Client: An arginine stands out from a helix at the site I'm interested in, on a DUF6884 domain-containing protein from a Candidatus Lokiarchaeota archaeon.

The target sequence is: MPNRQIVIITGCSIKKQAKKAPAHKLYQGVVFKKVKDLAKLHDLDFMILSAKYGLIQSTEIIEPYDLVIKNKTDVLKLQEIVIPKLFQIENDYTLIILIMGRNYRAVIAPRFGEKYKMIHDYRGIGGLTSRLNKYLNSTLQDLLDDLENCRI

My starting minibinder, 93 residues long, is: SEEEDMKEFLKIIEERIKALKELVEELKGKDPKKAEDMAFKAEHLADEEAEELIDEMLERKDEIGVKAANKEKAEKYGERYKKLAKEYGFSVQ

This is the structural model for those sequences.
Amino acid sequence: MPNRQIVIITGCSIKKQAKKAPAHKLYQGVVFKKVKDLAKLHDLDFMILSAKYGLIQSTEIIEPYDLVIKNKTDVLKLQEIVIPKLFQIENDYTLIILIMGRNYRAVIAPRFGEKYKMIHDYRGIGGLTSRLNKYLNSTLQDLLDDLENCRI
Amino acid sequence: SEEEDMKEFLKIIEERIKALKELVEELKGKDPKKAEDMAFKAEHLADEEAEELIDEMLERKDEIGVKAANKEKAEKYGERYKKLAKEYGFSVQ
Repeated sequence: MPNRQIVIITGCSIKKQAKKAPAHKLYQGVVFKKVKDLAKLHDLDFMILSAKYGLIQSTEIIEPYDLVIKNKTDVLKLQEIVIPKLFQIENDYTLIILIMGRNYRAVIAPRFGEKYKMIHDYRGIGGLTSRLNKYLNSTLQDLLDDLENCRI
Repeated sequence: SEEEDMKEFLKIIEERIKALKELVEELKGKDPKKAEDMAFKAEHLADEEAEELIDEMLERKDEIGVKAANKEKAEKYGERYKKLAKEYGFSVQ
């Protein structure tokens, strides 16, 4: 049987608590919390793409910050520290699920390939939250089947 | 109801985002570098609006307060989208 190692990589939220904390506690946005719950529900590894710290483990203790990805320069600078880590992640996992906006996906885009899937809804923000709620009420296999049907 | 109000505000936001993306595509045909810059700013604005609106709607504790806040935010972000469009040479109302 193939062993499936799955990781979710999500973007950071703008809303953060005021004091340093493990990354999964620092970010306070509701979409972020839904992704955290999704990873916990399905027992999946969970990493965060931070505008300041690059690609970090959810347990890493970090300071709050106000940086966001606003332009191509931000993307290119962040790629310098993120892309090397993606090579290692690609070796460690058979499936990498991205849940993040366009500007954050641009950081990872040079590595996008068959191991990468996205939870994204082209209908807009209402579609994303509806899809996340659906997956929070689904089995892991139902989620995985749905992701395969979302690709051409 | 709360669900109907959420759908209405999400629709307004999604229509605004779609319209702005259409302007980005129009600019791409004339000035690809400026269109790329506009696209990044548009996505940042969309992310900001989405996080704030979704947080408020999903964690709402006062239905009257939530409706008033949503109207204020829709007006605020409407003006921000217009300002962004004007920055890149589009005339919007």

Consultant: That is target R102. The binder's second helix runs past it and on to target V30, while its first helix lies against target G126. The structures and effects on binding I describe are a model's informed guesses, not measurements.

Client: Does D55->I in the binder improve recognition of the target?

Consultant: No, predicted recognition worsens sharply. D55, on the second helix, rests against target G29 and V30 and hydrogen-bonds to the V30 backbone. Isoleucine's side chain cannot make that bond, which may be why no reliable pose emerges.

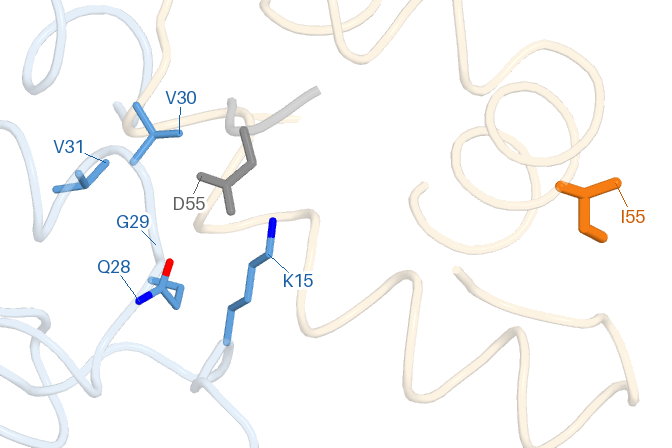
D55->I, overlaid on the earlier pose near target K15, G29 and V30, with the old side chain gray, the new one orange and target residues blue. Only one of the repeated predictions is pictured each time, with dashes for its possible hydrogen bonds; some don't hold up in repeat predictions, and the text doesn't count them.

Client: Could A39->D weaken the interaction?

Consultant: Unlikely; it should strengthen it. A39, also on the second helix, only grazes target R102. Aspartate adds a salt bridge and a backbone hydrogen bond with that arginine, apparently outweighing the like charge of binder K21, now nearby. This becomes the best design so far.

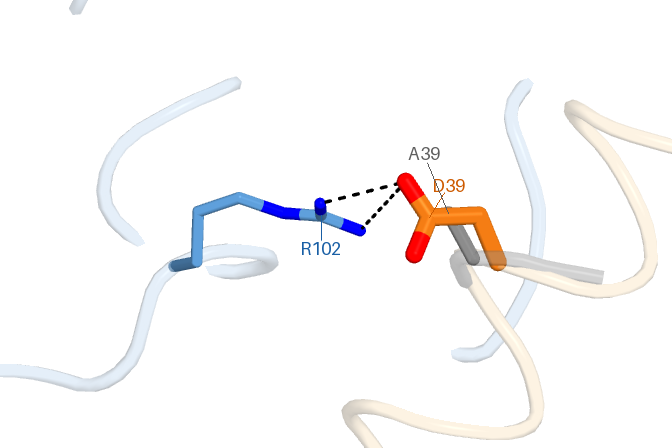
A39->D beside target R102.

Client: Would D39->Y bind better or worse than that?

Consultant: Far worse, by prediction. Tyrosine lies against target R102 but gives up both polar links, so bulk seems a poor substitute for charge. D39 stays.

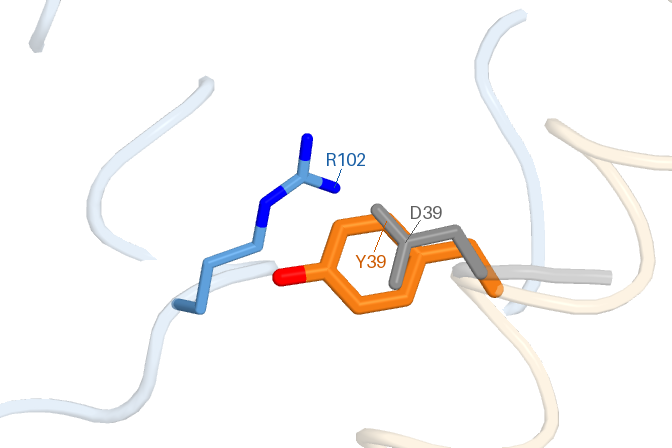
D39->Y beside target R102.

Client: Would F40->L with D55->N disrupt binding?

Consultant: Yes, predicted binding is badly disrupted, with no dependable pose. Binder F40 nestles among target K70, N71, K72, V75 and N103. Leucine is smaller and lacks the flat ring, while asparagine removes the charge beside target V30. Either could be responsible.

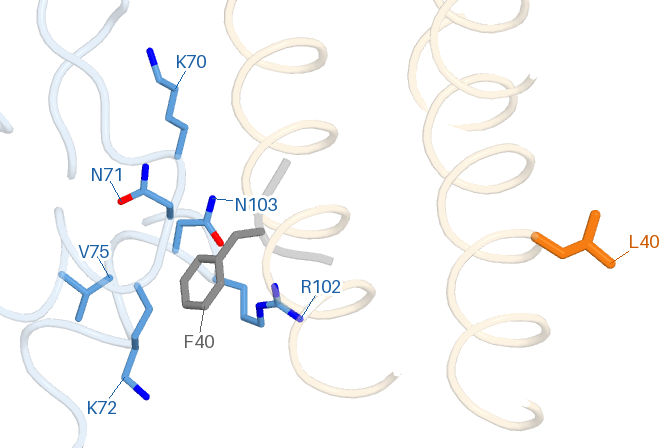
F40->L, overlaid on the earlier pose among target K70, K72, V75 and N103.

Client: Is F40->L with I64->L something I'd regret ordering?

Consultant: Probably; expected binding gets much worse, and again the pose is uncertain. Binder I64 has no lasting target contact, so suspicion falls on losing the ring shared by both F40->L candidates, though neither isolates that replacement.

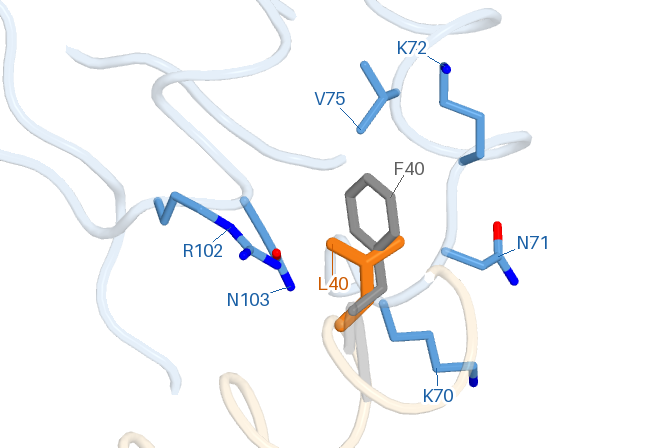
F40->L, overlaid on the earlier pose near target K70, N71, K72 and N103.

Client: Does H44->D improve recognition?

Consultant: No, modelled recognition falls steeply, leaving no trustworthy pose. H44, a helical turn beyond F40, leans on target loop residues V68 and K70. A short, charged aspartate probably covers that surface poorly, despite the neighboring lysine.

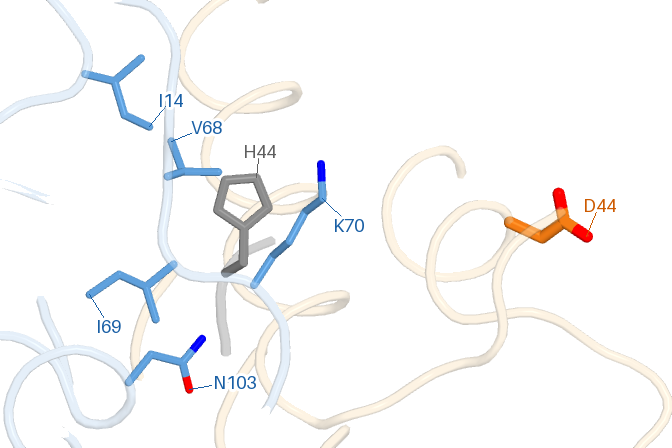
H44->D, overlaid on the earlier pose near target V68 and K70.

Client: Could E3->D weaken the interaction?

Consultant: Unlikely; it should stay similar. E3, at the start of the first helix, hydrogen-bonds to target S130. The shorter aspartate loses that contact, suggesting the bond contributes little. We keep E3.

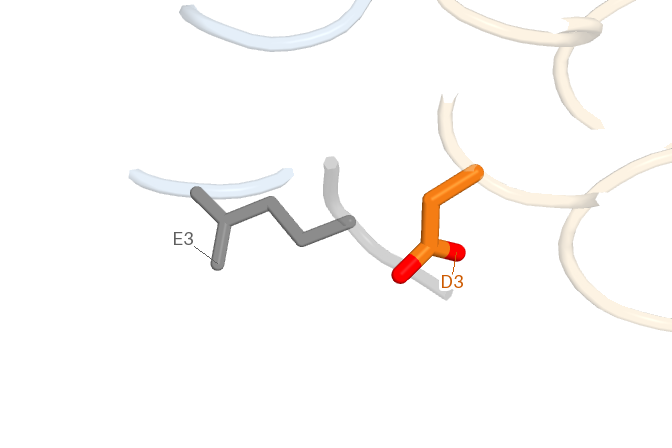
E3->D, with the old binder overlaid on the new pose and no target residue close enough to draw.

Client: Would E43->R bind better or worse than the best design so far?

Consultant: Much worse, the model predicts, with no settled pose. Binder E43 lies against target R102 and, like D39, forms a salt bridge with it. Reversing the charge presumably turns attraction into repulsion.

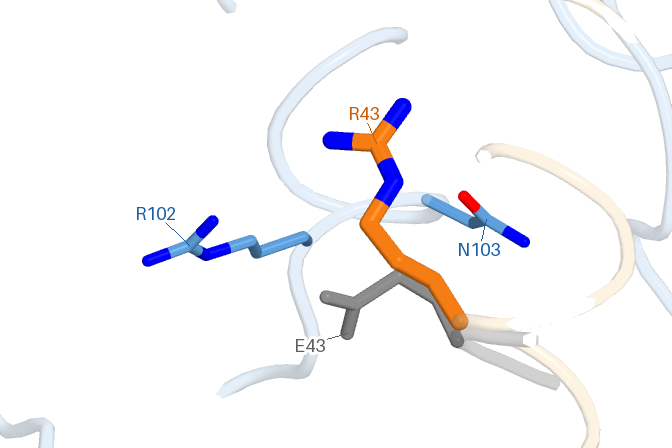
E43->R near target R102 and N103.

Client: Would E3->D with K7->Q disrupt binding?

Consultant: No, predicted binding looks undisturbed. The bond from binder E3 to target S130 disappears again. Binder K7 only brushes target G126 and S130, and glutamine still brushes S130. This edge seems tolerant, but neither replacement is kept.

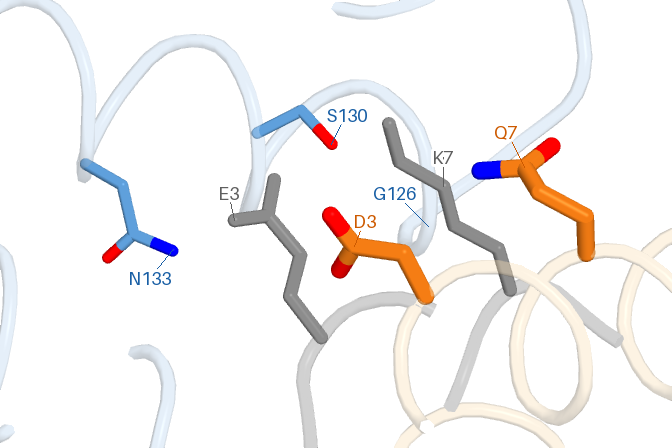
K7->Q and E3->D, with target G126, S130 and N133.

Client: Would I regret ordering D39->N?

Consultant: Probably; computed binding gets worse. Asparagine is aspartate's size but neutral, and it barely reaches target R102, losing the salt bridge and hydrogen bond. Binder E14 gains contact with target R123, without making up the loss. Charge again looks important at 39.

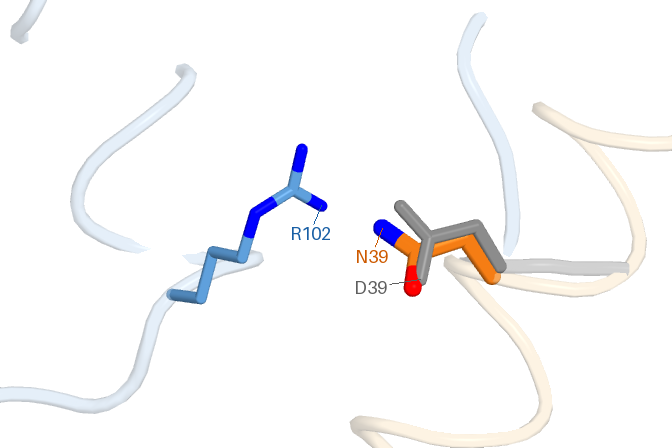
D39->N beside target R102.

Client: Does E36->D with D55->W improve recognition?

Consultant: No, predicted recognition worsens. Shortening binder E36 breaks its salt bridge with target K72. Tryptophan at 55 packs against target K15 and V30 but loses the hydrogen bond to the V30 backbone. This candidate alone cannot separate the two losses.

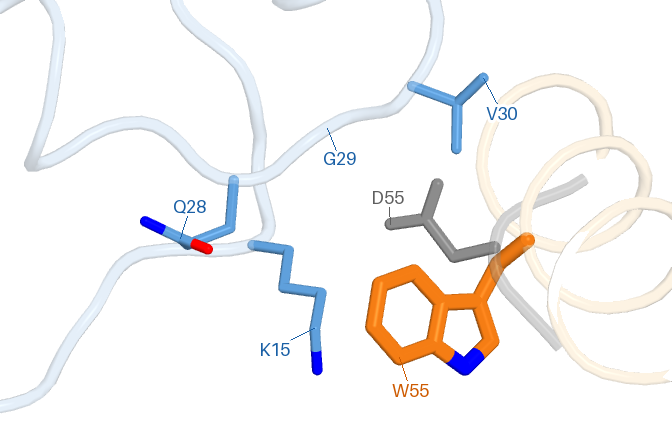
D55->W near target K15, G29 and V30.

Client: Could E36->D alone weaken the interaction?

Consultant: Unlikely; it should stay about the same. Aspartate hardly contacts target K72, so that salt bridge appears dispensable. This points to D55->W as the previous candidate's problem. E36 stays.

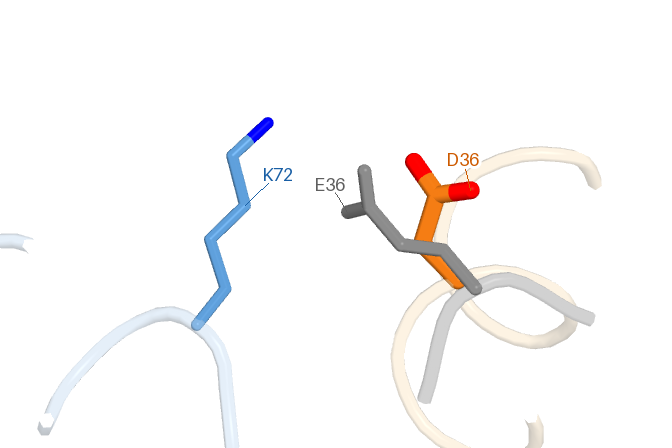
E36->D near target K72.

Client: Would M6->L bind better or worse?

Consultant: Better, according to the prediction. M6, on the first helix, just skims target T129, and leucine makes no consistent target contact, so the contacts don't explain the gain. The best design so far now carries A39->D and M6->L.

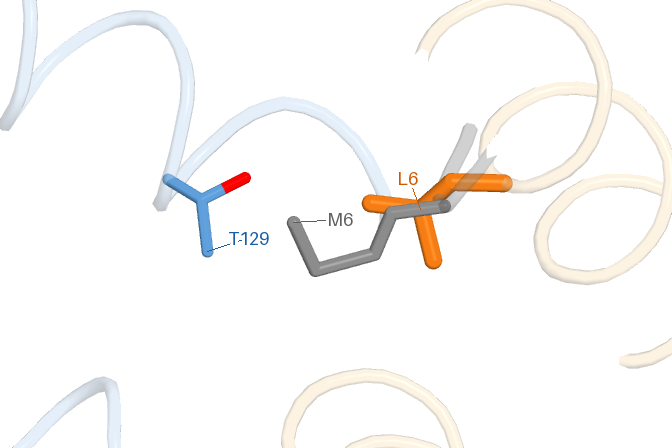
M6->L near target T129.

Client: Would E14->Q disrupt binding?

Consultant: Yes, modelled binding is severely disrupted, with no credible pose. Binder E14 now sits against target G124 and hydrogen-bonds to the backbone of target I125, close to the like-charged target D121. Glutamine would ease that repulsion but may accept the bond less well, a tentative explanation at best. It isn't adopted.

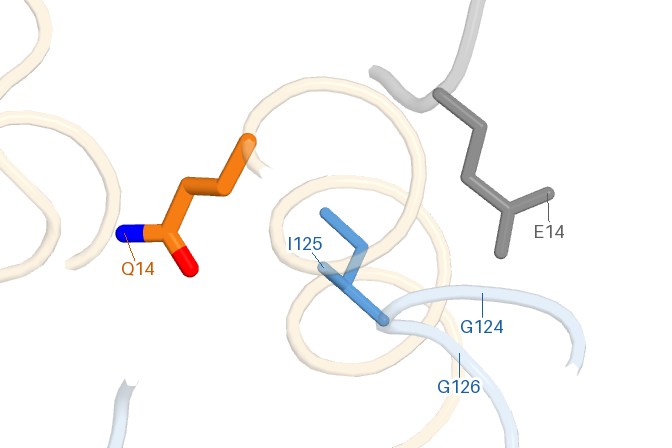
E14->Q, overlaid on the earlier pose near target G124, I125 and G126.

Client: Is E22->K with D39->E an order I'd regret?

Consultant: Not really; expected binding is essentially unchanged. Binder position 22 stays off the target, and glutamate at 39 preserves the salt bridge to target R102, so either acid seems to serve. Binder E48 gains target V68 and Y104, while binder E51 loses its packing on target S13 and its bond to target I14. Neither replacement is carried forward.

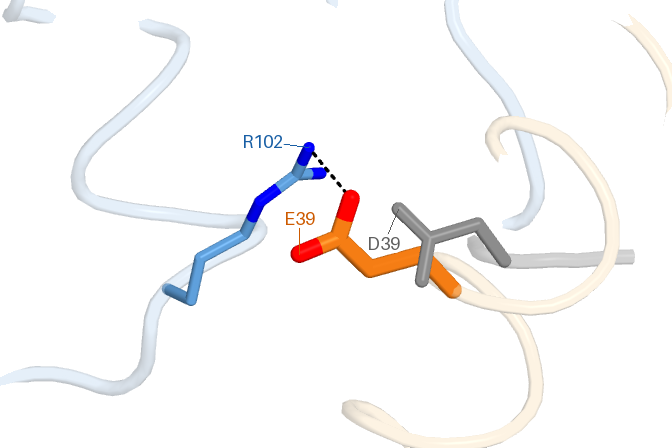
D39->E beside target R102.

Client: Does E59->Y improve recognition?

Consultant: No, computed recognition declines. E59, further along the second helix, forms a salt bridge with target K15 and rests on target V30. Tyrosine only glances off both, and the lost charge pairing is the likely cost. We keep E59.

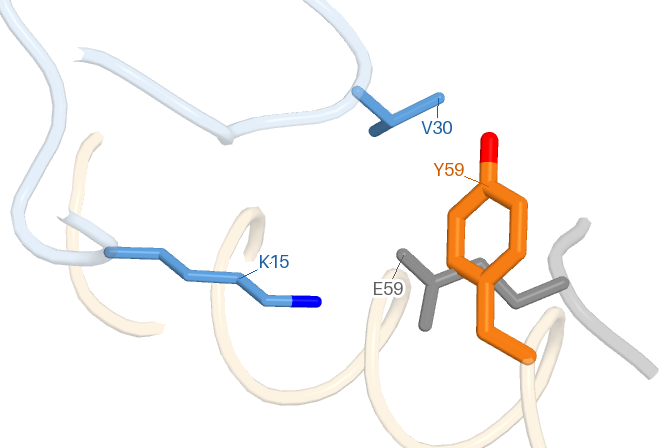
E59->Y near target K15 and V30.

Client: Could E14->Q with A74->S weaken the interaction?

Consultant: Unlikely; it should strengthen it greatly, and both replacements are kept. Binder Q14 packs against target R123, giving up the contacts with target G124 and I125 and the repulsion from target D121. Elsewhere, binder E2 and E43 gain salt bridges to target K34 and R102 respectively, and binder E48 reaches target V68. Binder E36 loses its bridge to target K72, and binder E51 lets go of target S13 and I14.

Position 74, on the binder's third helix, has no stable target contact with either side chain. Since E14->Q alone fares so badly, A74->S evidently matters in this pairing, but the contacts don't show how, and no candidate tests it alone.

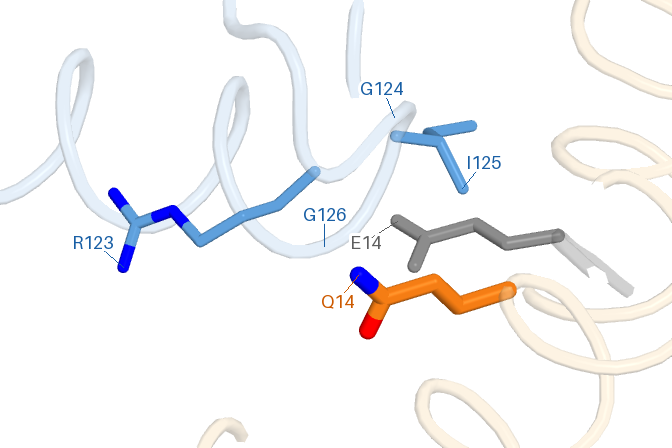
E14->Q near target R123, G124, I125 and G126.

Client: Which design comes out best overall?

Consultant: That one, with M6->L, E14->Q, A39->D and A74->S. It is predicted to bind far better than the starting design, and its interface is modelled with confidence.

Its sequence is: SEEEDLKEFLKIIQERIKALKELVEELKGKDPKKAEDMDFKAEHLADEEAEELIDEMLERKDEIGVKAANKEKSEKYGERYKKLAKEYGFSVQ

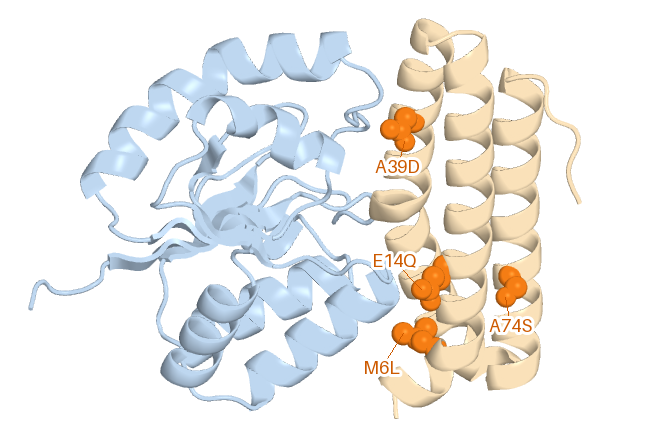
The final complex, with the target pale blue, the binder pale orange and side chains that differ from the start as orange spheres.

Client: So what does this target want from a binder?

Consultant: The predictions favor a second helix with well-placed acids: aspartate or glutamate at 39 and glutamate at 43 for target R102, D55 for the backbone of target V30, and E59 for target K15. Between them, they favor keeping the rings of F40, against target K70, K72, V75 and N103, and H44, against target V68, though the evidence for F40 comes only from paired replacements.

In the final model, binder E51 also hydrogen-bonds to the backbone of target V30, V31 and F32, and binder E48 to target Y104. Binder L10, I13, A50, I54 and L58 supply nonpolar cover for target G126, I125 and V30. No candidate varies these positions. Binder positions 3, 7 and 36 tolerate the mild replacements tried, and L6 is favored for reasons that remain unclear.

The predictions argue against a neutral residue at 39, a positive one at 43, aspartate at 44, and hydrophobic or aromatic side chains in place of the acids at 55 and 59. They favor Q14 only in the company of S74.